# A nanobody against a putative quinol monooxygenase

The target is a putative quinol monooxygenase from Streptomyces hygroscopicus.

Target sequence: MSHTYLQIIVDYQIESGAEQTVLEALAHLAADSRQEPGNLSYEFFRDVEDPLHVVVLERYTDDEAFAAHRASPHFATIATEQIIPHLTERVVRTFSSR

Starting nanobody, numbered sequentially rather than by an antibody scheme: EVQLVESGGGLVQAGGSLRLSCAASGFSVSGQEAYWYRQAPGKEREWVAAIDSDGDTEYADSVKGRFTISRDNSKNTVYLQMNSLKPEDTAVYYCNVLRLPTKYEEREYWGQGTQVTVSS

This is the structural model for those sequences.
């Protein structure tokens, strides 16, 4: 009974005026990411004290699953093309449950 | 607070030159990976040039021999020297810095961009 998983925490700082664009793209990215065999969860939250700050919580079965996520067509078409160009900062932190 | 501010853009005739600057604050650019991207109206943002932690450079085929990326650690600034400019180089140019404080953390920063317009 292993509960091993990879927890990814992503912080976005959104360029002023692009909030709705990023949030709409994130909703699509979340839906596609949840269909990945190795994705365990994908949730995103807006900071009530800074509406330009979004936190994304993602869980994957292992490092290979996260690499597959980053290599996916939906990551390229949504994250790289529709989200990242509207950010001033993006921080990715990786935590293992082990 | 981390900030990247691009400057040096403007209007230039084809065949001319511009030098773009990307001034960093809140962290040192020394030893970091830095990139220039550009985005023309209606097109996807595309990579232009990179300088790695050791100072090694790479360029997109469309700009090789014309553009030079460099870093001045004493001014905490990354540059893009653009020579022999063409109308197809018209775009907003963005500075991007990737920091890897640990193997479990990556931090990516972008500036707001500077417009380069090359008239024929």
């Amino acid at each position: 009974m292993s509960h091993t998983y990879l927890q990814i925490i992503v912080d976005y700082q959104i360029e002023s005026g692009a909030e709705q664009t990023v949030l709409e793209a994130l909703a699509h990215l979340a839906a596609d990411s949840r269909q990945e065999p190795g994705n365990l969860s994908y949730e995103f939250f807006r900071d009530v004290e800074d509406p330009l700050h979004v936190v994304v919580l993602e869980r994957y079965t292992d490092d290979e699953a996260f690499a597959a996520h980053r290599a996916s067509p939906h990551f390229a078409t949504i994250a790289t093309e529709q989200i990242i160009p509207h950010l001033t900062e993006r921080v990715v932190r990786t935590f293992s449950s082990r | 607070e981390v900030q990247l501010v691009e400057s040096g853009g403007g209007l230039v005739q084809a065949g001319g030159s511009l030098r773009l600057s990307c001034a960093a604050s809140g962290f040192s650019v020394s030893g970091q990976e830095a990139y220039w991207y550009r985005q023309a109206p209606g097109k996807e943002r595309e990579w232009v040039a990179a300088i790695d932690s050791d100072g090694d450079t790479e360029y997109a085929d469309s700009v090789k021999g014309r553009f030079t990326i460099s870093r001045d650690n004493s001014k905490n600034t990354v540059y893009l020297q653009m020579n022999s400019l063409k109308p197809e180089d018209t775009a907003v140019y963005y500075c991007n810095v990737l920091r890897l404080p640990t193997k479990y953390e990556e931090r990516e920063y972008w500036g707001q961009g500077t417009q380069v317009t090359v008239s024929s």

All structures and outcomes here are computed predictions, and none has been tested by experiment.

## CDR3 along the target's strand

The first mutant changes E to K at position 105 and Y to W at position 109, and is predicted to weaken binding greatly. In the starting nanobody, CDR3 residue E105 forms a salt bridge with target R93, and Y109 rests against target E89. A lysine facing R93 would turn attraction into repulsion, but the mutant cannot be placed reliably on the target, and either mutation could be responsible. The starting design remains the running best.

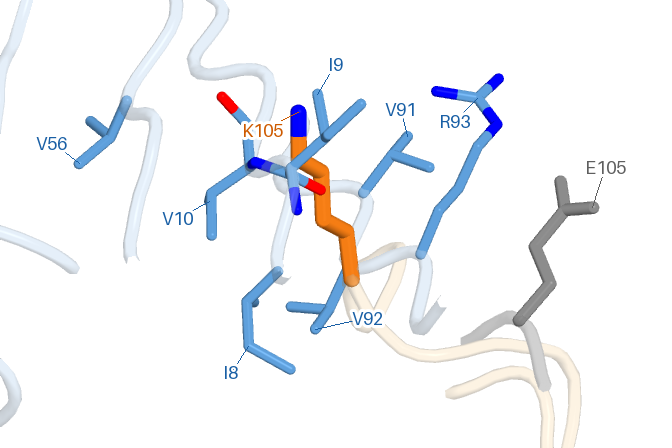
E to K at binder position 105, overlaid on the earlier pose near target V91, V92 and R93, with the old side chain gray, the new one orange and target residues blue. Throughout, dashed lines are the polar contacts of just the one model drawn; the text counts only contacts that most of the models share.

Changing L to F at position 98 and E to M at position 108 is predicted to strengthen binding greatly. Binder L98 has no lasting contact with the target, whereas F98 reaches target I84 and R90. Binder M108 gives up the glutamate's salt bridge with R90 but keeps the backbone hydrogen bond to it, and lies against target L87, E89 and R90. Covering these residues' nonpolar atoms may be worth more than the ion pair, although the two mutations cannot be separated here.

Nearby contacts shift too. Binder Y35 and Y37 now meet target T80, and Y37 also reaches I84, while binder Y109 leaves target E89 and binder W110 loses its backbone bond to target T88. This mutant becomes the running best.

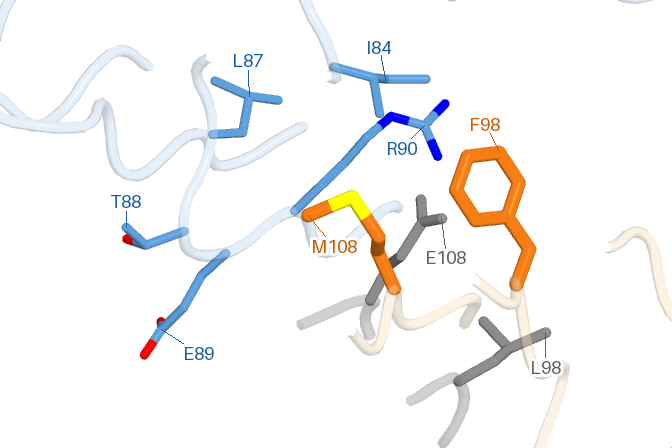
E to M at binder position 108 and L to F at 98, with target I84, L87, E89 and R90.

With Y to L at position 35, N to A at 96 and E to P at 106, predicted binding is much weaker, and no dependable complex emerges. In the running best, CDR1 residue Y35 touches target T80, binder N96 only grazes target I84, and binder E106 pairs its backbone with target V92. Proline has no amide hydrogen to donate and could disrupt that pairing, though the other mutations may contribute.

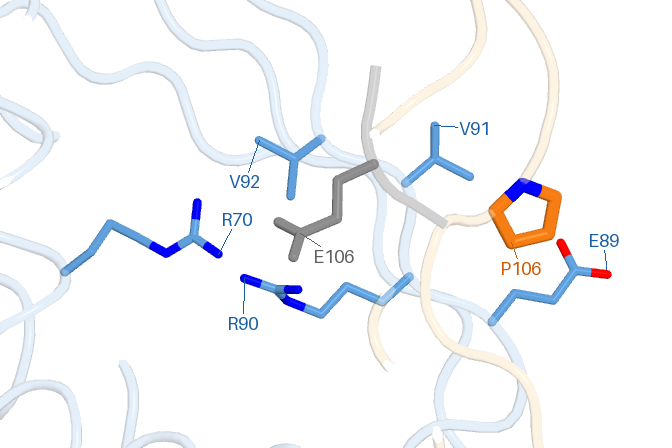
E to P at binder position 106, overlaid on the earlier pose near target R70, R90 and V92.

On its own, E to A at position 106 is predicted to strengthen binding. Alanine gives up the salt bridges to target R70 and R90 but preserves the backbone bond to V92. Binder F98 shifts from target I84 to V92, and binder Y104 and E105 gain contact with target F95 and R93, respectively. The small side chain may let the loop settle more closely along the strand. A106 joins the running best.

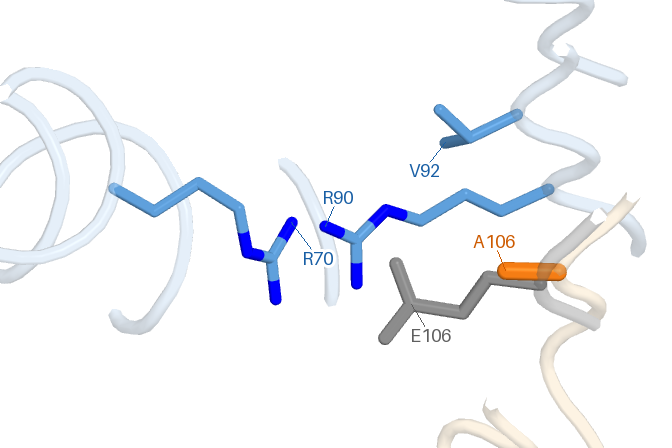
E to A at binder position 106, with target R70, R90 and V92.

## The tip of CDR3 and its flanks

Changing F to W at position 98 and Y to N at 104 weakens predicted binding. The tryptophan still meets target R90 and V92 but lacks the phenylalanine's contact with R70. The asparagine keeps the backbone bond to target T94 while losing the tyrosine's contacts with R93 and F95. Either mutation could explain the decline, and neither is kept.

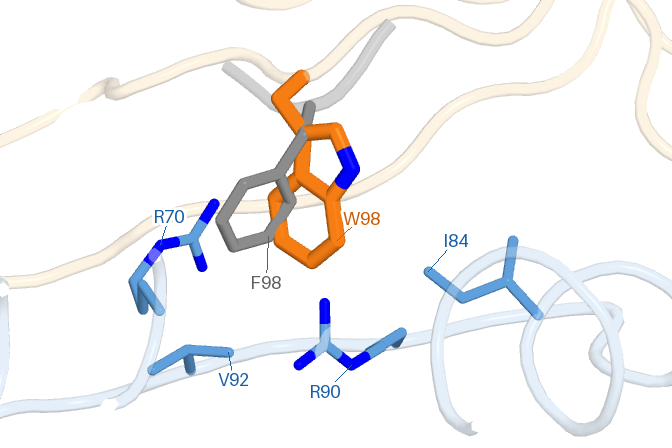
F to W at binder position 98, with target R70, I84, R90 and V92.

K to P at position 103 leaves predicted binding essentially unchanged. Neither residue makes a persistent contact with the target, and the loop apparently tolerates proline here. The running best keeps K103.

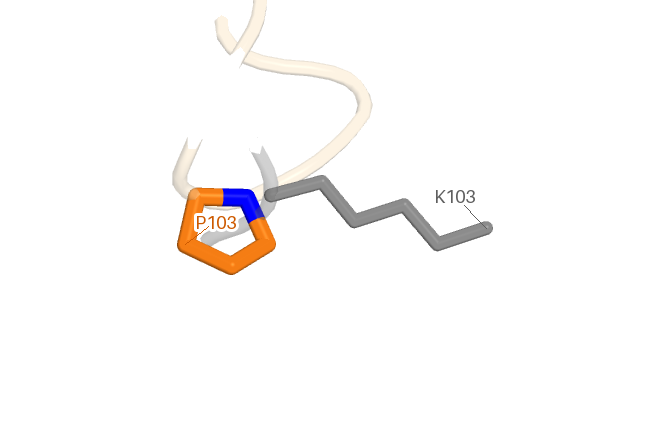
K to P at binder position 103, with no target residue close enough to be drawn.

A mutant combining A to T at position 106, R to F at 107 and M to S at 108 is predicted to bind far more weakly. The original binder residues run along target R90 to V92, with R107 leaning on V91. Serine is too short to cover the patch that M108 occupies, which is one plausible cause, but the model finds no reliable arrangement to inspect.

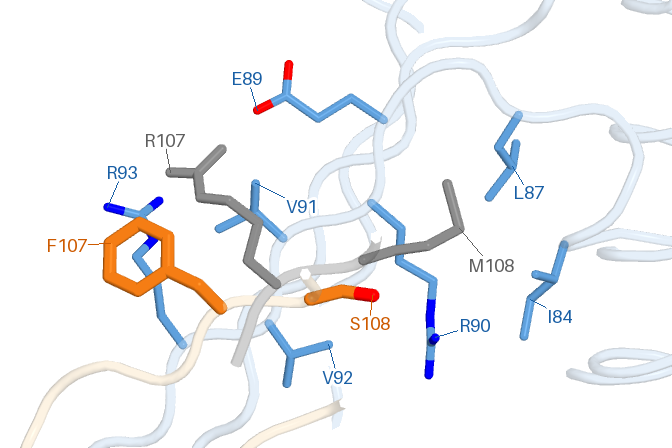
M to S at binder position 108 and R to F at 107, with target L87, E89, R90, V91 and R93.

Together, L to R at position 100, P to L at 101 and Y to S at 104 are predicted to strengthen binding. The contacts do not explain why. Binder R100 comes near target R70, a like charge, and position 101 has no regular contact before or after. Binder S104 keeps the backbone bond to target T94 but drops the ring's contacts with R93 and F95. All three mutations enter the running best, with none individually credited.

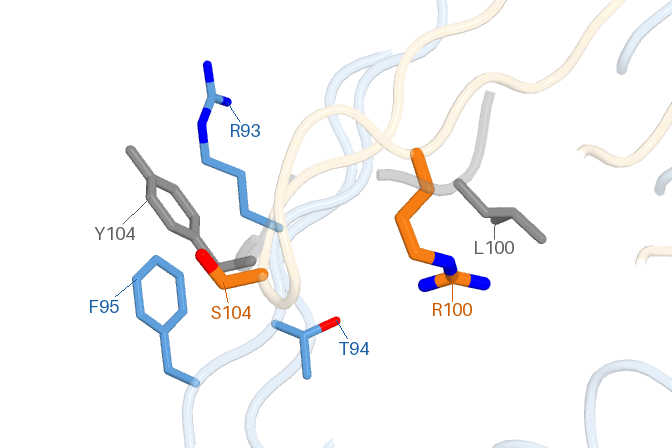
Y to S at binder position 104 and L to R at 100, with target R93, T94 and F95.

Binding is predicted to weaken with N to L at position 96, S to N at 104 and A to D at 106. Binder L96, like the asparagine, only brushes target I84. Binder N104 adds a hydrogen bond to the backbone of target T94, and D106 keeps the backbone pairing with target V92 without forming a salt bridge. Binder F98 slides from V92 back to I84, as it sat when position 106 held glutamate. An acid at 106 may therefore be unhelpful, though this mutant does not isolate it.

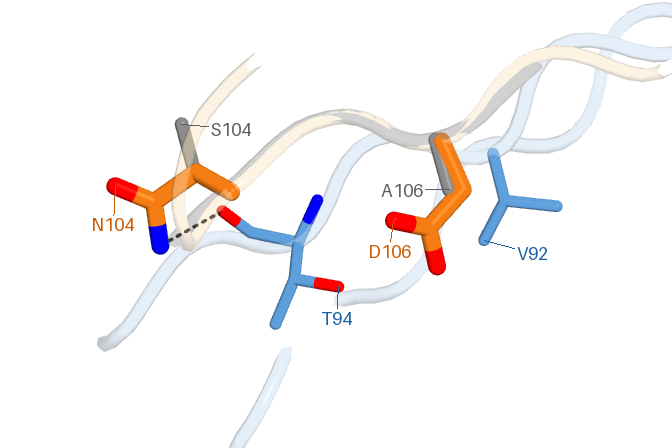
S to N at binder position 104 and A to D at 106, with target V92 and T94.

## Around target V91 and R93

Changing E to D at position 105 and R to D at 107 is predicted to weaken binding sharply. Binder D107 replaces a like-charge encounter with target R93 by a salt bridge, while D105 loses its own bridge to R93 and hydrogen bonds to target T94 instead. Both short side chains lose touch with target V91. Binder S104 also loses its backbone bond to T94, and F98 leaves target V92. The new ion pair seems a poor exchange for a disturbed fit along the strand.

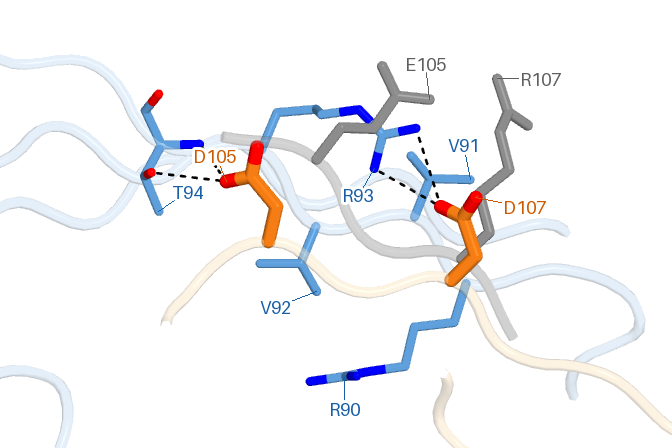
E to D at binder position 105 and R to D at 107, with target V91, R93 and T94.

A large loss in predicted binding accompanies F to W at position 98, S to W at 104 and R to M at 107. Binder W98 retains target R90 and V92, W104 adds side-chain contact with target T94, and M107 still touches target V91, although E105 no longer does. These modest changes do not account for so large a loss. Tryptophan at 98 also appears in an earlier weakened mutant, making it a suspect.

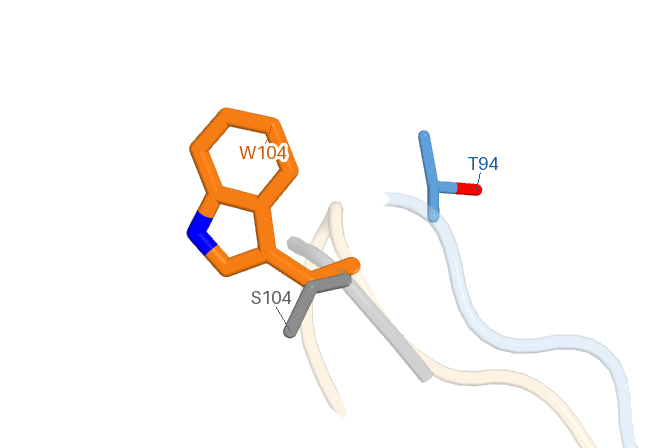
S to W at binder position 104, with target T94.

R to K at position 107 makes no appreciable difference to predicted binding. Lysine keeps the contact with target V91 and avoids the close approach to R93, so that apparent repulsion probably costs little. The running best retains R107.

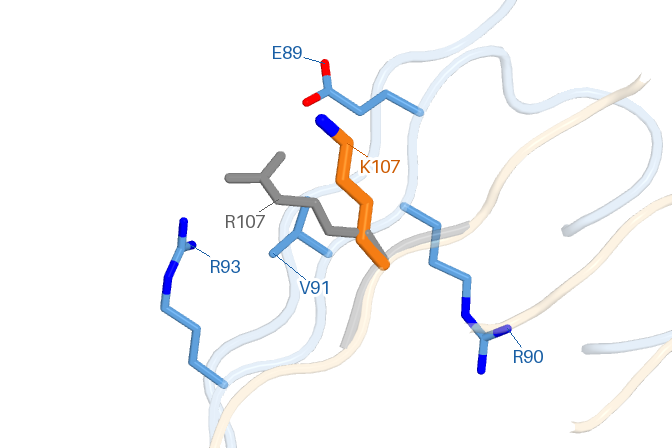
R to K at binder position 107, with target E89, V91 and R93.

## Around target R90

Pairing F to L at position 98 with R to K at 107 also leaves predicted binding about level. Binder L98 touches target R90 but not V92, and K107 stays against target V91. Since the lysine alone is neutral, the ring at 98 seems dispensable in this background. That points to M108 as the likelier source of the earlier large gain.

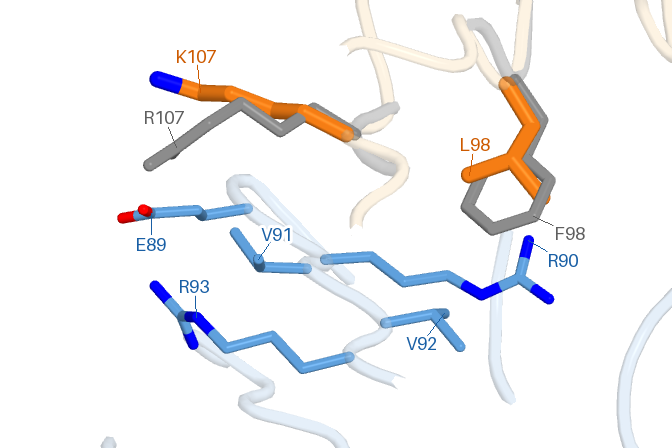
R to K at binder position 107 and F to L at 98, with target R90, V91, V92 and R93.

The mutant with F to L at position 98, S to H at 104 and M to E at 108 is predicted to weaken binding severely. Binder L98 keeps contact with target R90 and V92, and H104 adds a hydrogen bond to the backbone of target T94. Binder E108 regains the salt bridge with R90 but abandons target L87 and E89. Because leucine at 98 is tolerated in the previous mutant, suspicion falls on the loss of methionine, though the histidine is not excluded.

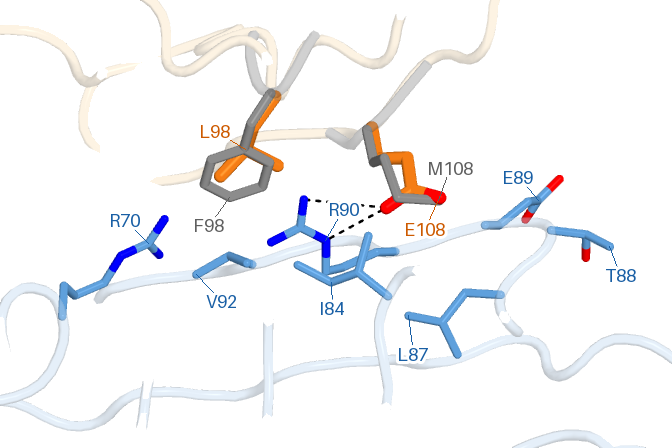
M to E at binder position 108 and F to L at 98, with target L87, E89, R90 and V92.

M to Y at position 108, with no other mutation, greatly weakens predicted binding. The tyrosine keeps the backbone pairing, adds a hydrogen bond to target R90 and reaches I84, yet it loses L87 and E89. Binder F98 moves from target R90 toward R70. A flexible, nonpolar chain appears to fit this patch in a way that a rigid ring cannot, so M108 stays.

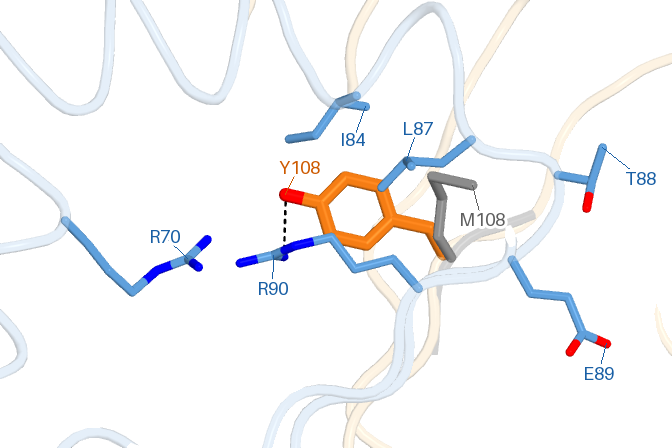
M to Y at binder position 108, with target I84, L87, E89 and R90.

## From target T94 to R70

Predicted binding holds steady with S to T at position 104. Both residues hold target T94 through the backbone, and the added methyl group finds no new partner. The running best keeps serine.

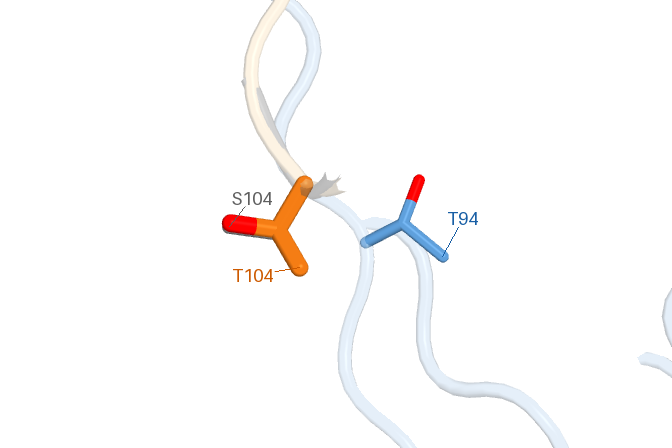
S to T at binder position 104, with target T94.

F to Y at position 98 has little effect on predicted binding. The tyrosine retains target R90 and V92 and extends to R70, while binder E105 slips off target V91. There seems to be room for the hydroxyl but no net benefit, and F98 remains.

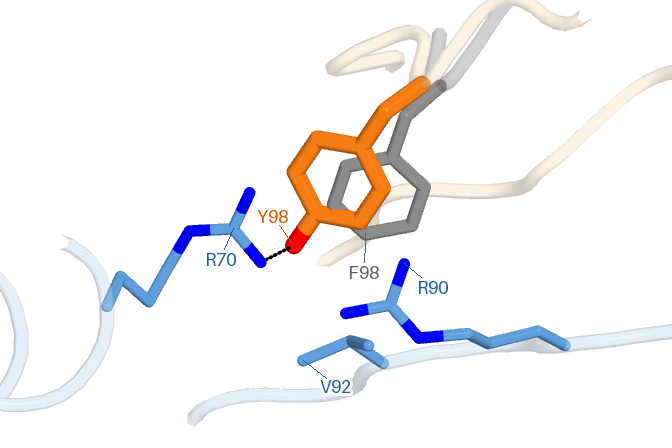
F to Y at binder position 98, with target R70, R90 and V92.

Combining E to D at position 33, F to I at 98 and E to L at 105 is predicted to weaken binding. The shorter D33 in CDR1 loses a faint contact with target R70. Binder I98 leaves target V92 and scarcely reaches R90, while L105 forfeits the salt bridge with target R93 and only skims V91 to R93. The lost bridge and looser fit are plausible causes, but their shares are unknown.

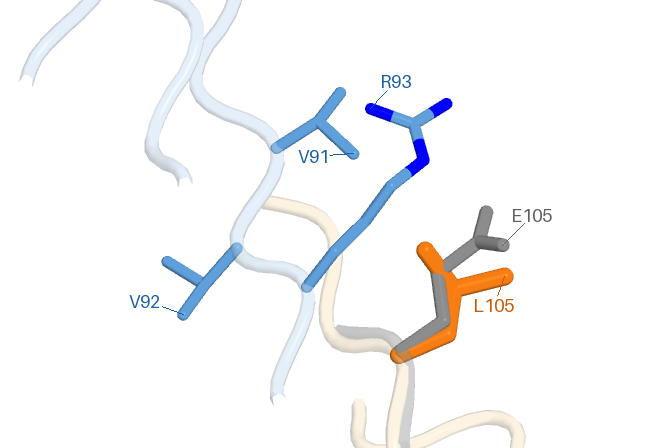
E to L at binder position 105, with target V91, V92 and R93.

F to Y at position 98 together with S to T at 104 gives about the same predicted binding as the running best. Binder Y98 again spans target R70, R90 and V92, and T104 keeps the backbone bond to target T94. The mutations are as neutral together as apart, and neither is adopted.

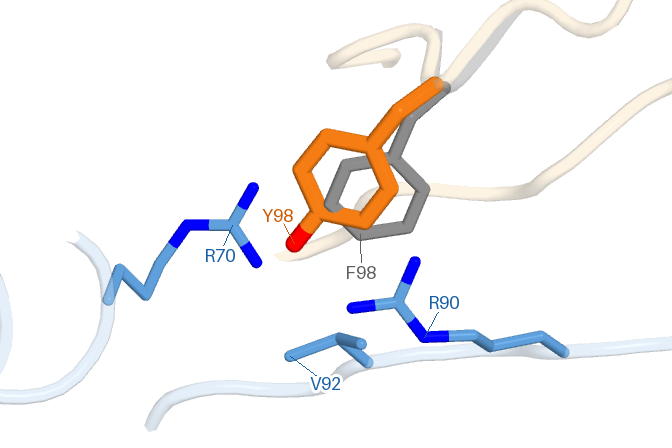
F to Y at binder position 98, with target R70, R90 and V92.

## The complex as a whole

The best design overall carries F98, R100, L101, S104, A106 and M108. It is predicted to bind far more strongly than the starting nanobody, and its interface is modelled with confidence.

Final sequence: EVQLVESGGGLVQAGGSLRLSCAASGFSVSGQEAYWYRQAPGKEREWVAAIDSDGDTEYADSVKGRFTISRDNSKNTVYLQMNSLKPEDTAVYYCNVFRRLTKSEARMYWGQGTQVTVSS

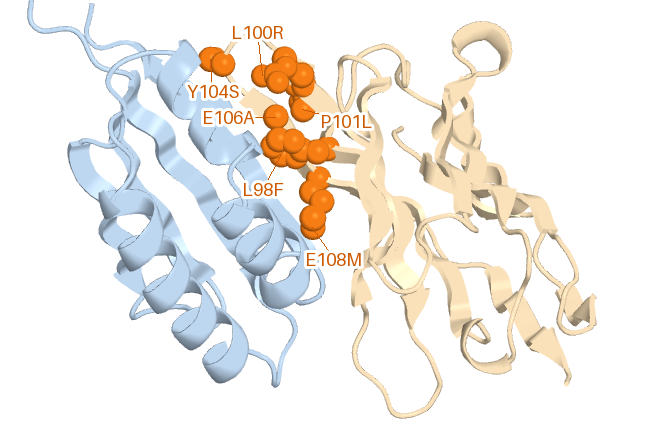
The whole final complex, with the target pale blue, the binder pale orange and the side chains that differ from the start as orange spheres.

The predictions favor a CDR3 that runs along the target's strand, with binder positions 104, 106 and 108 making backbone hydrogen bonds to target T94, V92 and R90. Beside it, binder Y35 and framework residues Y37, E44, R45, W47 and W110 cover target residues between T80 and L87, though their individual contributions are untested.

The clearest side-chain preferences are methionine at binder position 108, against target L87, E89 and R90, and alanine rather than glutamate at 106. Position 104 does well with a small serine or threonine, and position 98 accepts phenylalanine, tyrosine or leucine against target R90. Long side chains are favored beside target V91: arginine or lysine at 107, and glutamate at 105, where it also pairs with target R93.

The predictions argue against tyrosine at 108. They also caution against proline at 106, tryptophan at 98 and replacing E105, although these appear only alongside other mutations. Despite the target's many arginines, they do not favor adding acids simply to make salt bridges, especially at the expense of backbone pairing or close nonpolar contact.